# Minibinder mutations against 2-phospho-L-lactate guanylyltransferase

The target is 2-phospho-L-lactate guanylyltransferase from Bradyrhizobium.

Target sequence: MKTVVAIPMKGPAESKSRLAEALSAAQREQMALALFGRVQTFFATQFPDFERLVVTPSPRIATEAAARSAVALVEESTRGLNKAAKSAFIWAKTRRYDRLLIVPADIPVWLRSELDELLDEGRRFDVVVARAHDGGTNALLIDLMRTDRFDFCYGVDSARRHADAASAAALSSITRQWPFLGHDIDTVGDCLVLSQKLSSMTDAS

Starting binder: NDNLDFIKKLTIFLAAVAIKKGDDEKLEEAIRILMNEFGLSEEEAEDEIDRLYRRLFGTSARSRLRRLRR

A model of the two together, with the target as the first chain:
Amino acid sequence: MKTVVAIPMKGPAESKSRLAEALSAAQREQMALALFGRVQTFFATQFPDFERLVVTPSPRIATEAAARSAVALVEESTRGLNKAAKSAFIWAKTRRYDRLLIVPADIPVWLRSELDELLDEGRRFDVVVARAHDGGTNALLIDLMRTDRFDFCYGVDSARRHADAASAAALSSITRQWPFLGHDIDTVGDCLVLSQKLSSMTDAS
Amino acid sequence: NDNLDFIKKLTIFLAAVAIKKGDDEKLEEAIRILMNEFGLSEEEAEDEIDRLYRRLFGTSARSRLRRLRR
Repeated sequence: MKTVVAIPMKGPAESKSRLAEALSAAQREQMALALFGRVQTFFATQFPDFERLVVTPSPRIATEAAARSAVALVEESTRGLNKAAKSAFIWAKTRRYDRLLIVPADIPVWLRSELDELLDEGRRFDVVVARAHDGGTNALLIDLMRTDRFDFCYGVDSARRHADAASAAALSSITRQWPFLGHDIDTVGDCLVLSQKLSSMTDAS
Repeated sequence: NDNLDFIKKLTIFLAAVAIKKGDDEKLEEAIRILMNEFGLSEEEAEDEIDRLYRRLFGTSARSRLRRLRR
């Protein structure tokens, strides 16, 4: 089974988070590159058989991806996550990959066990939606053998909208929320929640 | 382990940002997290925050951290 993991990545200085107000462009870039490095390292070490596809308008990000043996799909300009996802879909379909997994570049904690569960759902459903805490979509897994077209609906309430898009395309879907895959970082409170979840896991081992 | 180390570094980073933004509530929260979840003393947490703040913004955060203690 040939799997593409696509990582859409804007130029590092284009982050619009609340943190961006206090940081210089160089500092925003450093943070974005740190999170990007974490997702790349995770998939390179835990799923080395996956093709990593970095979709970006940034030549610098493309160079960083290539330095880590990922494939860079360089966009001429950024038009948002939906167009990046569509580009990844066309790229993977054209090359006859069996599955497309789209993941964010800004999740701080990656667990093999959560990805194993997500991939297991993909054996039973054509589309797996990993819901974000706020109702968005942090990861999307698509069976490319069953899917000719897909309407990407990243944005407000996108987990539900992606499930609706699957239904409109006569595809089965499941939506789940995973504790770490569903948890991006915006505030200090997120660090408390994540550290407590991680600590409870190590106590159980 | 690696995940916890990253969250610790991120907490220190968010504390430094909180100082820059004048957000004492978030700074206090970050220090509590560093102490309670990561085992740092208050002084150790403040030292790590000040070191990163100097790297990010070029000045010391010590006077701000001292005022927080009262």

All structures and binding outcomes here are computer predictions, not measurements.

Design 1. What does K9E + F13Y do to the starting binder? Result: The predicted effect is positive, and this becomes the running best. On binder helix 1, Tyr13 keeps phenylalanine's contact with target Met31 but leaves Leu23, while position 9 stays out of steady contact. Binder Leu10, Val17 and Phe57 newly reach target Met31, Leu23 and Gln27, respectively. This patch may fit more snugly, but neither mutation can be credited alone.

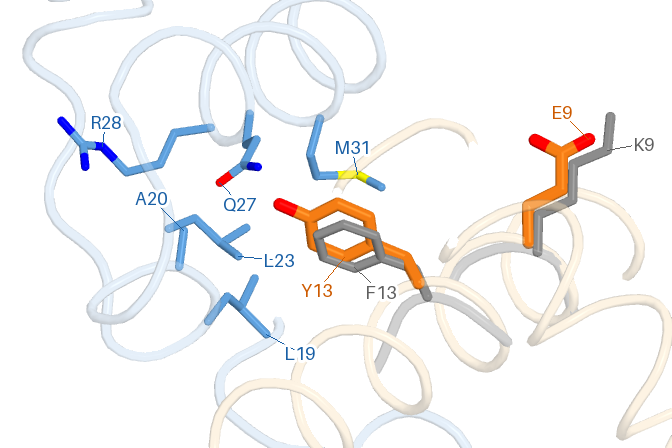
K9E + F13Y with target Leu23, Gln27 and Met31; old side chains are gray, new ones orange and target residues blue. The close-ups each come from a single predicted structure, whose polar contacts are dashed; a bond that most other predictions lack is treated as absent in the text.

Design 2. How does Y13M + E29H compare with the running best? Result: It underperforms greatly in silico. Binder Met13 only grazes target Met31, where tyrosine rested, and binder Leu10 and Phe57 lose contacts in that patch. On helix 2, His29 meets target Val188 as glutamate did. Losing the ring at position 13 may loosen the surrounding packing.

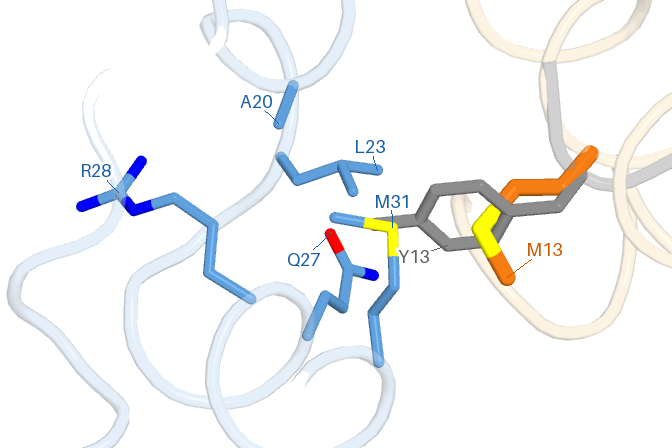
Y13M with target Leu23, Gln27 and Met31.

Design 3. What about Y13F + E29F? Result: The pair is computed to be unfavorable. Binder Phe13 regains target Leu23 alongside Met31, and binder Phe29 extends beyond target Val188 to Gly189 and Leu192. These added contacts do not explain the decline.

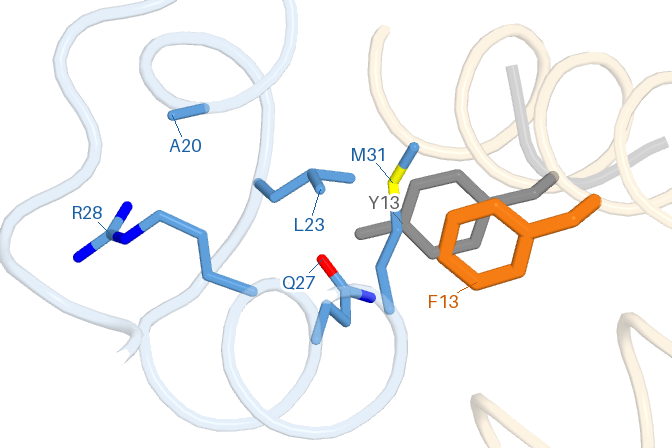
Y13F with target Leu23 and Met31.

Design 4. How does D2N + F6H fare? Result: It is predicted to diminish binding sharply. At the start of binder helix 1, Asn2 loses aspartate's salt bridge to target Arg38. Binder His6 hydrogen-bonds to that arginine but gives up phenylalanine's contacts with target Ala34 and Leu35. The new bond probably cannot replace the lost charge pairing and nonpolar burial.

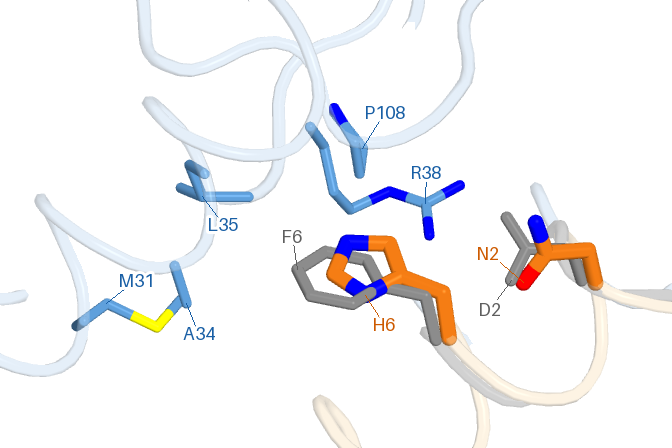
D2N + F6H with target Ala34, Leu35, Arg38 and Pro108.

Design 5. What follows from L14F + F38Y? Result: The pair is expected to enhance affinity, and joins K9E + F13Y in the running best. Binder Phe14 leaves target Leu19, keeps Val188, and spreads over Cys191 and the Ile185–Thr187 loop. On binder helix 2, Tyr38 adds a hydrogen bond to the existing contact with target Ser195. The broader packing, the hydroxyl or both may contribute.

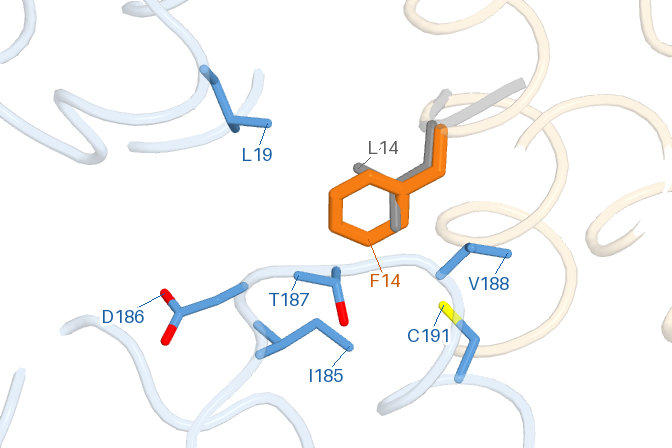
L14F with target Leu19, Ile185–Val188 and Cys191.

Design 6. What is the effect of I7V + R62M? Result: Predicted binding is essentially unchanged, so the running best stands. The shorter binder Val7 loses target Pro108 and Val109 but retains Cys191 and Leu194, which may be enough. Position 62, on binder helix 4, has no lasting target contact with either side chain.

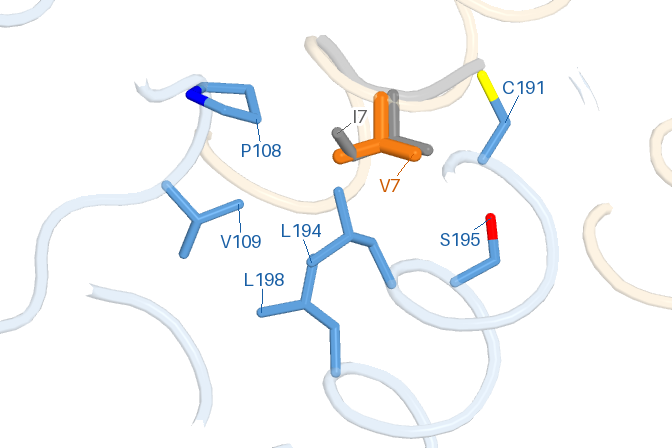
I7V with target Pro108, Val109, Cys191 and Leu194.

Design 7. How does N3D + K26E perform? Result: It is computed to be neutral and is not kept. Binder Asp3 turns a hydrogen bond with target Arg38 into a salt bridge, while binder Glu26 touches target Val188 as lysine did. With binder Asp2 already paired to that arginine, another acid may add little.

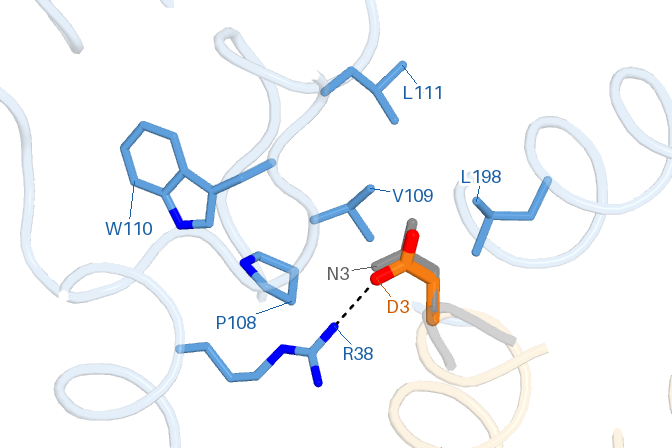
N3D with target Arg38, Val109 and Leu198.

Design 8. What does R55Y + L56Y do on binder helix 3? Result: It roughly ties the running best in silico and is set aside. Binder Tyr55 hydrogen-bonds to target Gln30, which arginine only brushed. Binder Tyr56 keeps the backbone hydrogen bond to target Gln27 and also leans against it. Extra contact with these polar residues seems to offer little.

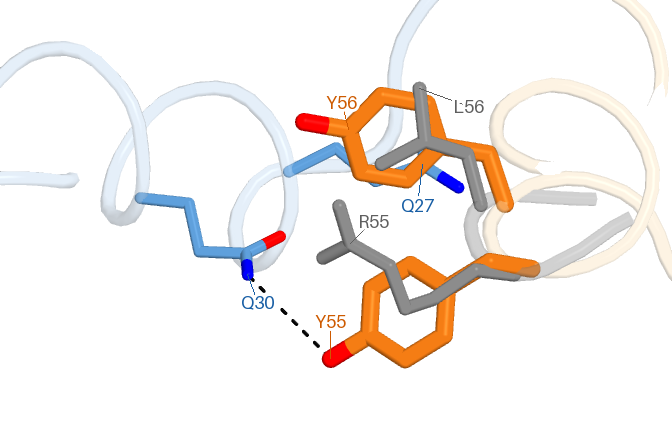
R55Y + L56Y with target Gln27 and Gln30.

Design 9. What happens with L4F + Y13F? Result: Expected affinity stays about level, and the running best holds. Binder Phe4 adds target Ser195 to its Leu198 contact, and binder Phe13 adds target Leu19 and Leu23. Binder Tyr38 loses its hydrogen bond, so gains and losses may cancel.

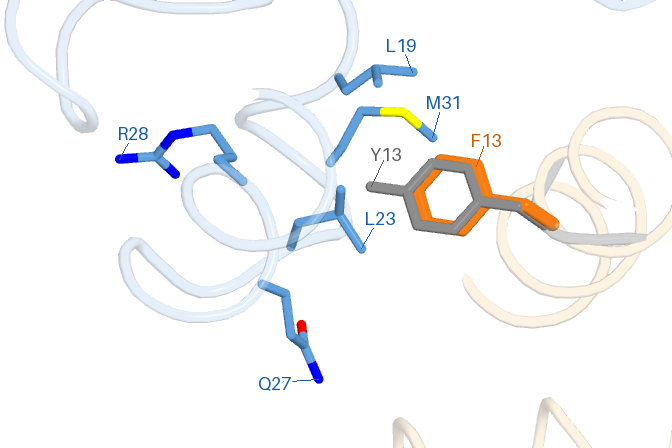
Y13F with target Leu19, Leu23 and Met31.

Design 10. How does Y13F + F14L, a return to the starting residues, compare? Result: The predicted effect is negative. Binder Phe13 recovers target Leu23, but binder Leu14 withdraws from the target's Ile185–Thr187 loop and Cys191, touching only Leu19 and Val188. Since design 9 tolerates Phe13, the lost ring at position 14 is the likelier cause.

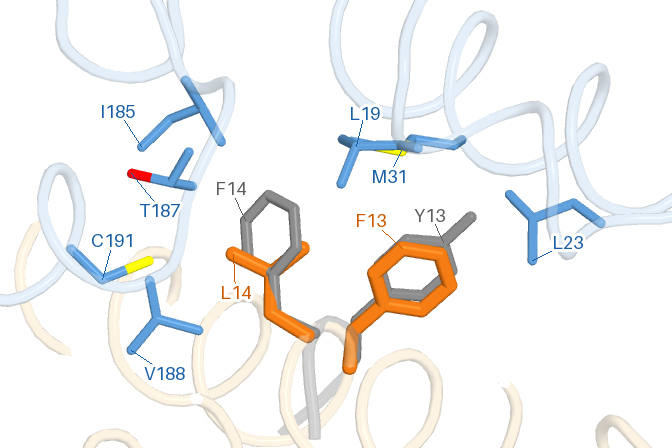
Y13F + F14L with target Leu19, Leu23, Met31, Ile185 and Val188.

Design 11. What comes of I7V + Y13H? Result: There is no clear computed change, and neither mutation is kept. Binder Val7 again loses target Pro108 and Val109, while binder His13 holds target Met31. Binder Lys21 gains a salt bridge to target Glu21. Read alongside design 6, this suggests that a smaller aromatic ring can serve at position 13.

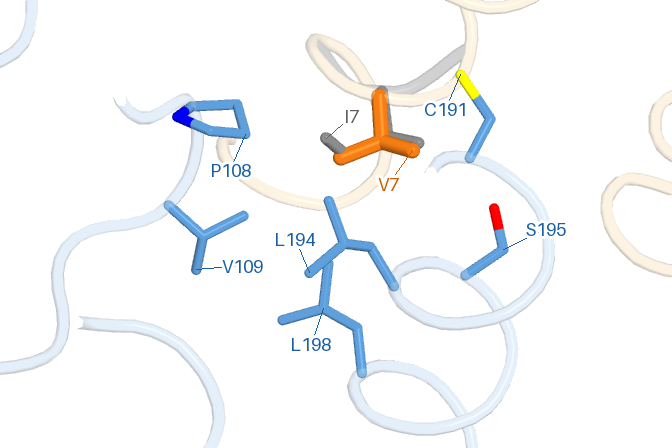
I7V with target Pro108, Val109, Cys191 and Leu194.

Design 12. How does N3I + Y38Q fare? Result: It is expected to reduce affinity. Binder Ile3 still meets target Val109 and Leu198 but loses the hydrogen bond to Arg38. Binder Gln38 scarcely reaches target Ser195, losing tyrosine's packing and hydrogen bond. Either loss could matter.

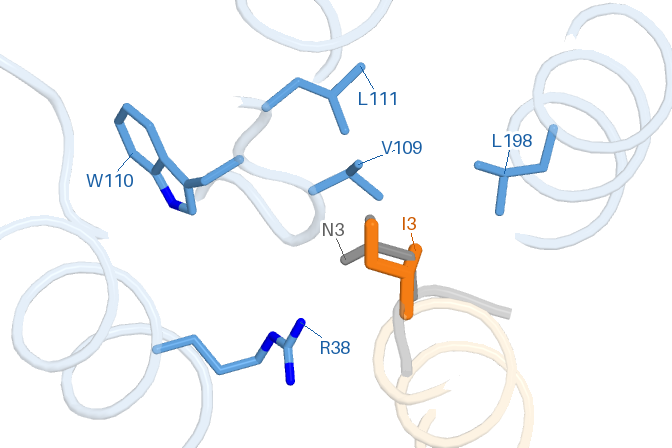
N3I with target Arg38, Val109 and Leu198.

Design 13. What about F14W + R55E? Result: This design underperforms in silico. Binder Trp14 reaches target Arg18 and Leu19 but leaves Ile185 and Cys191, and binder Ile33 loses target Val188. Binder Glu55 gives up only a marginal contact with target Gln30, so the bulkier ring may be a poorer fit, though the charge reversal could contribute.

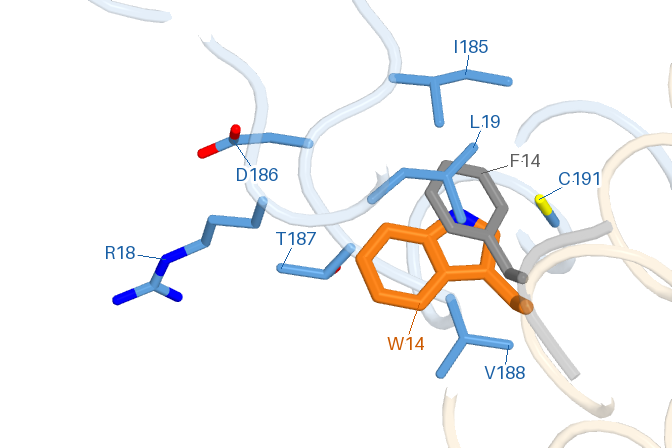
F14W with target Arg18, Leu19, Ile185 and Cys191.

Design 14. What does L4D + L56D do? Result: It is predicted to diminish binding. Binder Asp4 replaces a nonpolar contact with a charge against target Leu198, probably at a cost in lost hydration. Binder Asp56 loses the backbone hydrogen bond to target Gln27, and binder Tyr38 loses its bond to target Ser195.

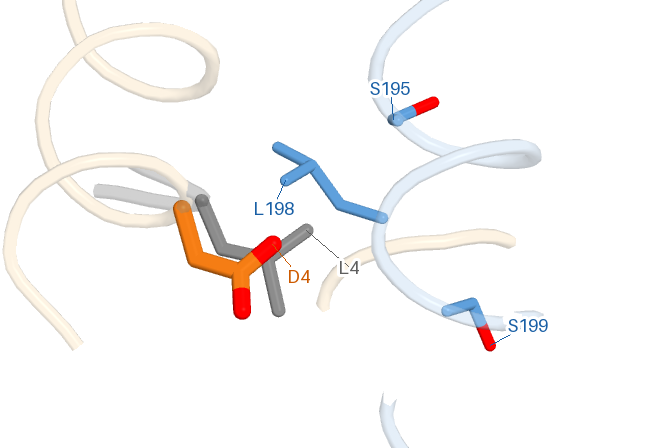
L4D with target Ser195, Leu198 and Ser199.

Design 15. How does A30F + Y38G perform? Result: It is computed to be strongly unfavorable. Binder Phe30 meets target Val188 more fully than alanine did, but binder Gly38 abandons target Ser195, and binder Ile7 and Thr11 lose target Cys191. Glycine may also destabilize helix 2, and the new ring may crowd its neighbors.

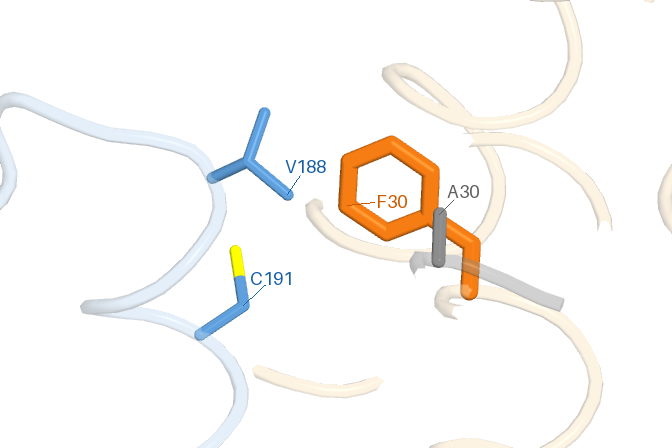
A30F with target Val188 and Cys191.

Design 16. What is the effect of F14A + Y38S? Result: The pair is expected to reduce affinity greatly. Binder Ala14 retains only target Val188, and binder Ser38 no longer reaches target Ser195 despite its hydroxyl. Removing both rings probably leaves this surface poorly covered.

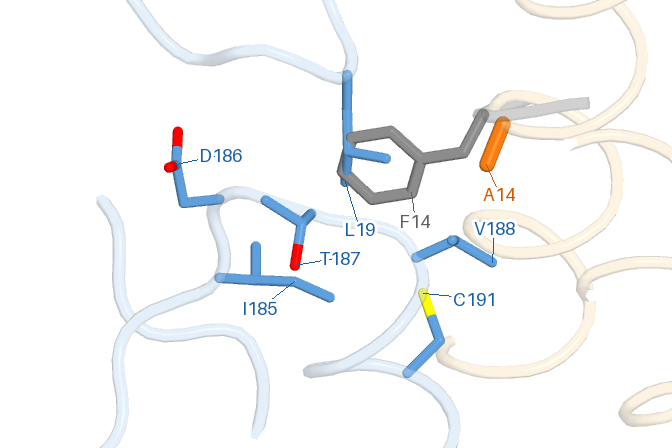
F14A with target Ile185–Val188 and Cys191.

The overall best is design 5, which carries K9E + F13Y + L14F + F38Y. It outperforms the starting binder in silico and has a confidently predicted interface.

Final binder: NDNLDFIKELTIYFAAVAIKKGDDEKLEEAIRILMNEYGLSEEEAEDEIDRLYRRLFGTSARSRLRRLRR

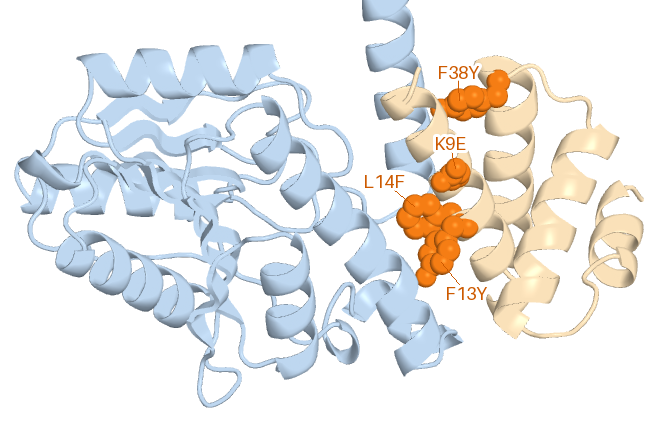
The final complex, with the target pale blue, the binder pale orange and the side chains of K9E + F13Y + L14F + F38Y as orange spheres.

The predictions favor a largely nonpolar face on binder helix 1: Phe6 against target Leu35 and Pro108, isoleucine or valine at position 7 against target Cys191 and Leu194, and leucine or phenylalanine at position 4 against target Leu198. They also favor an aromatic ring at binder position 13 on target Met31, phenylalanine at 14 across target Ile185–Val188, and tyrosine at 38 on target Ser195. Target Arg38 appears best served by an acid at binder position 2 and a hydrogen-bond acceptor at 3, and target Gln27 by the backbone of binder residue 56.

Because the mutations come in pairs, these individual preferences are inferences. Extra contacts alone do not reliably improve predicted binding. The predictions argue against methionine at binder position 13, histidine at 6, aspartates at 4 and 56, removing the ring at 38, and either shrinking or enlarging Phe14.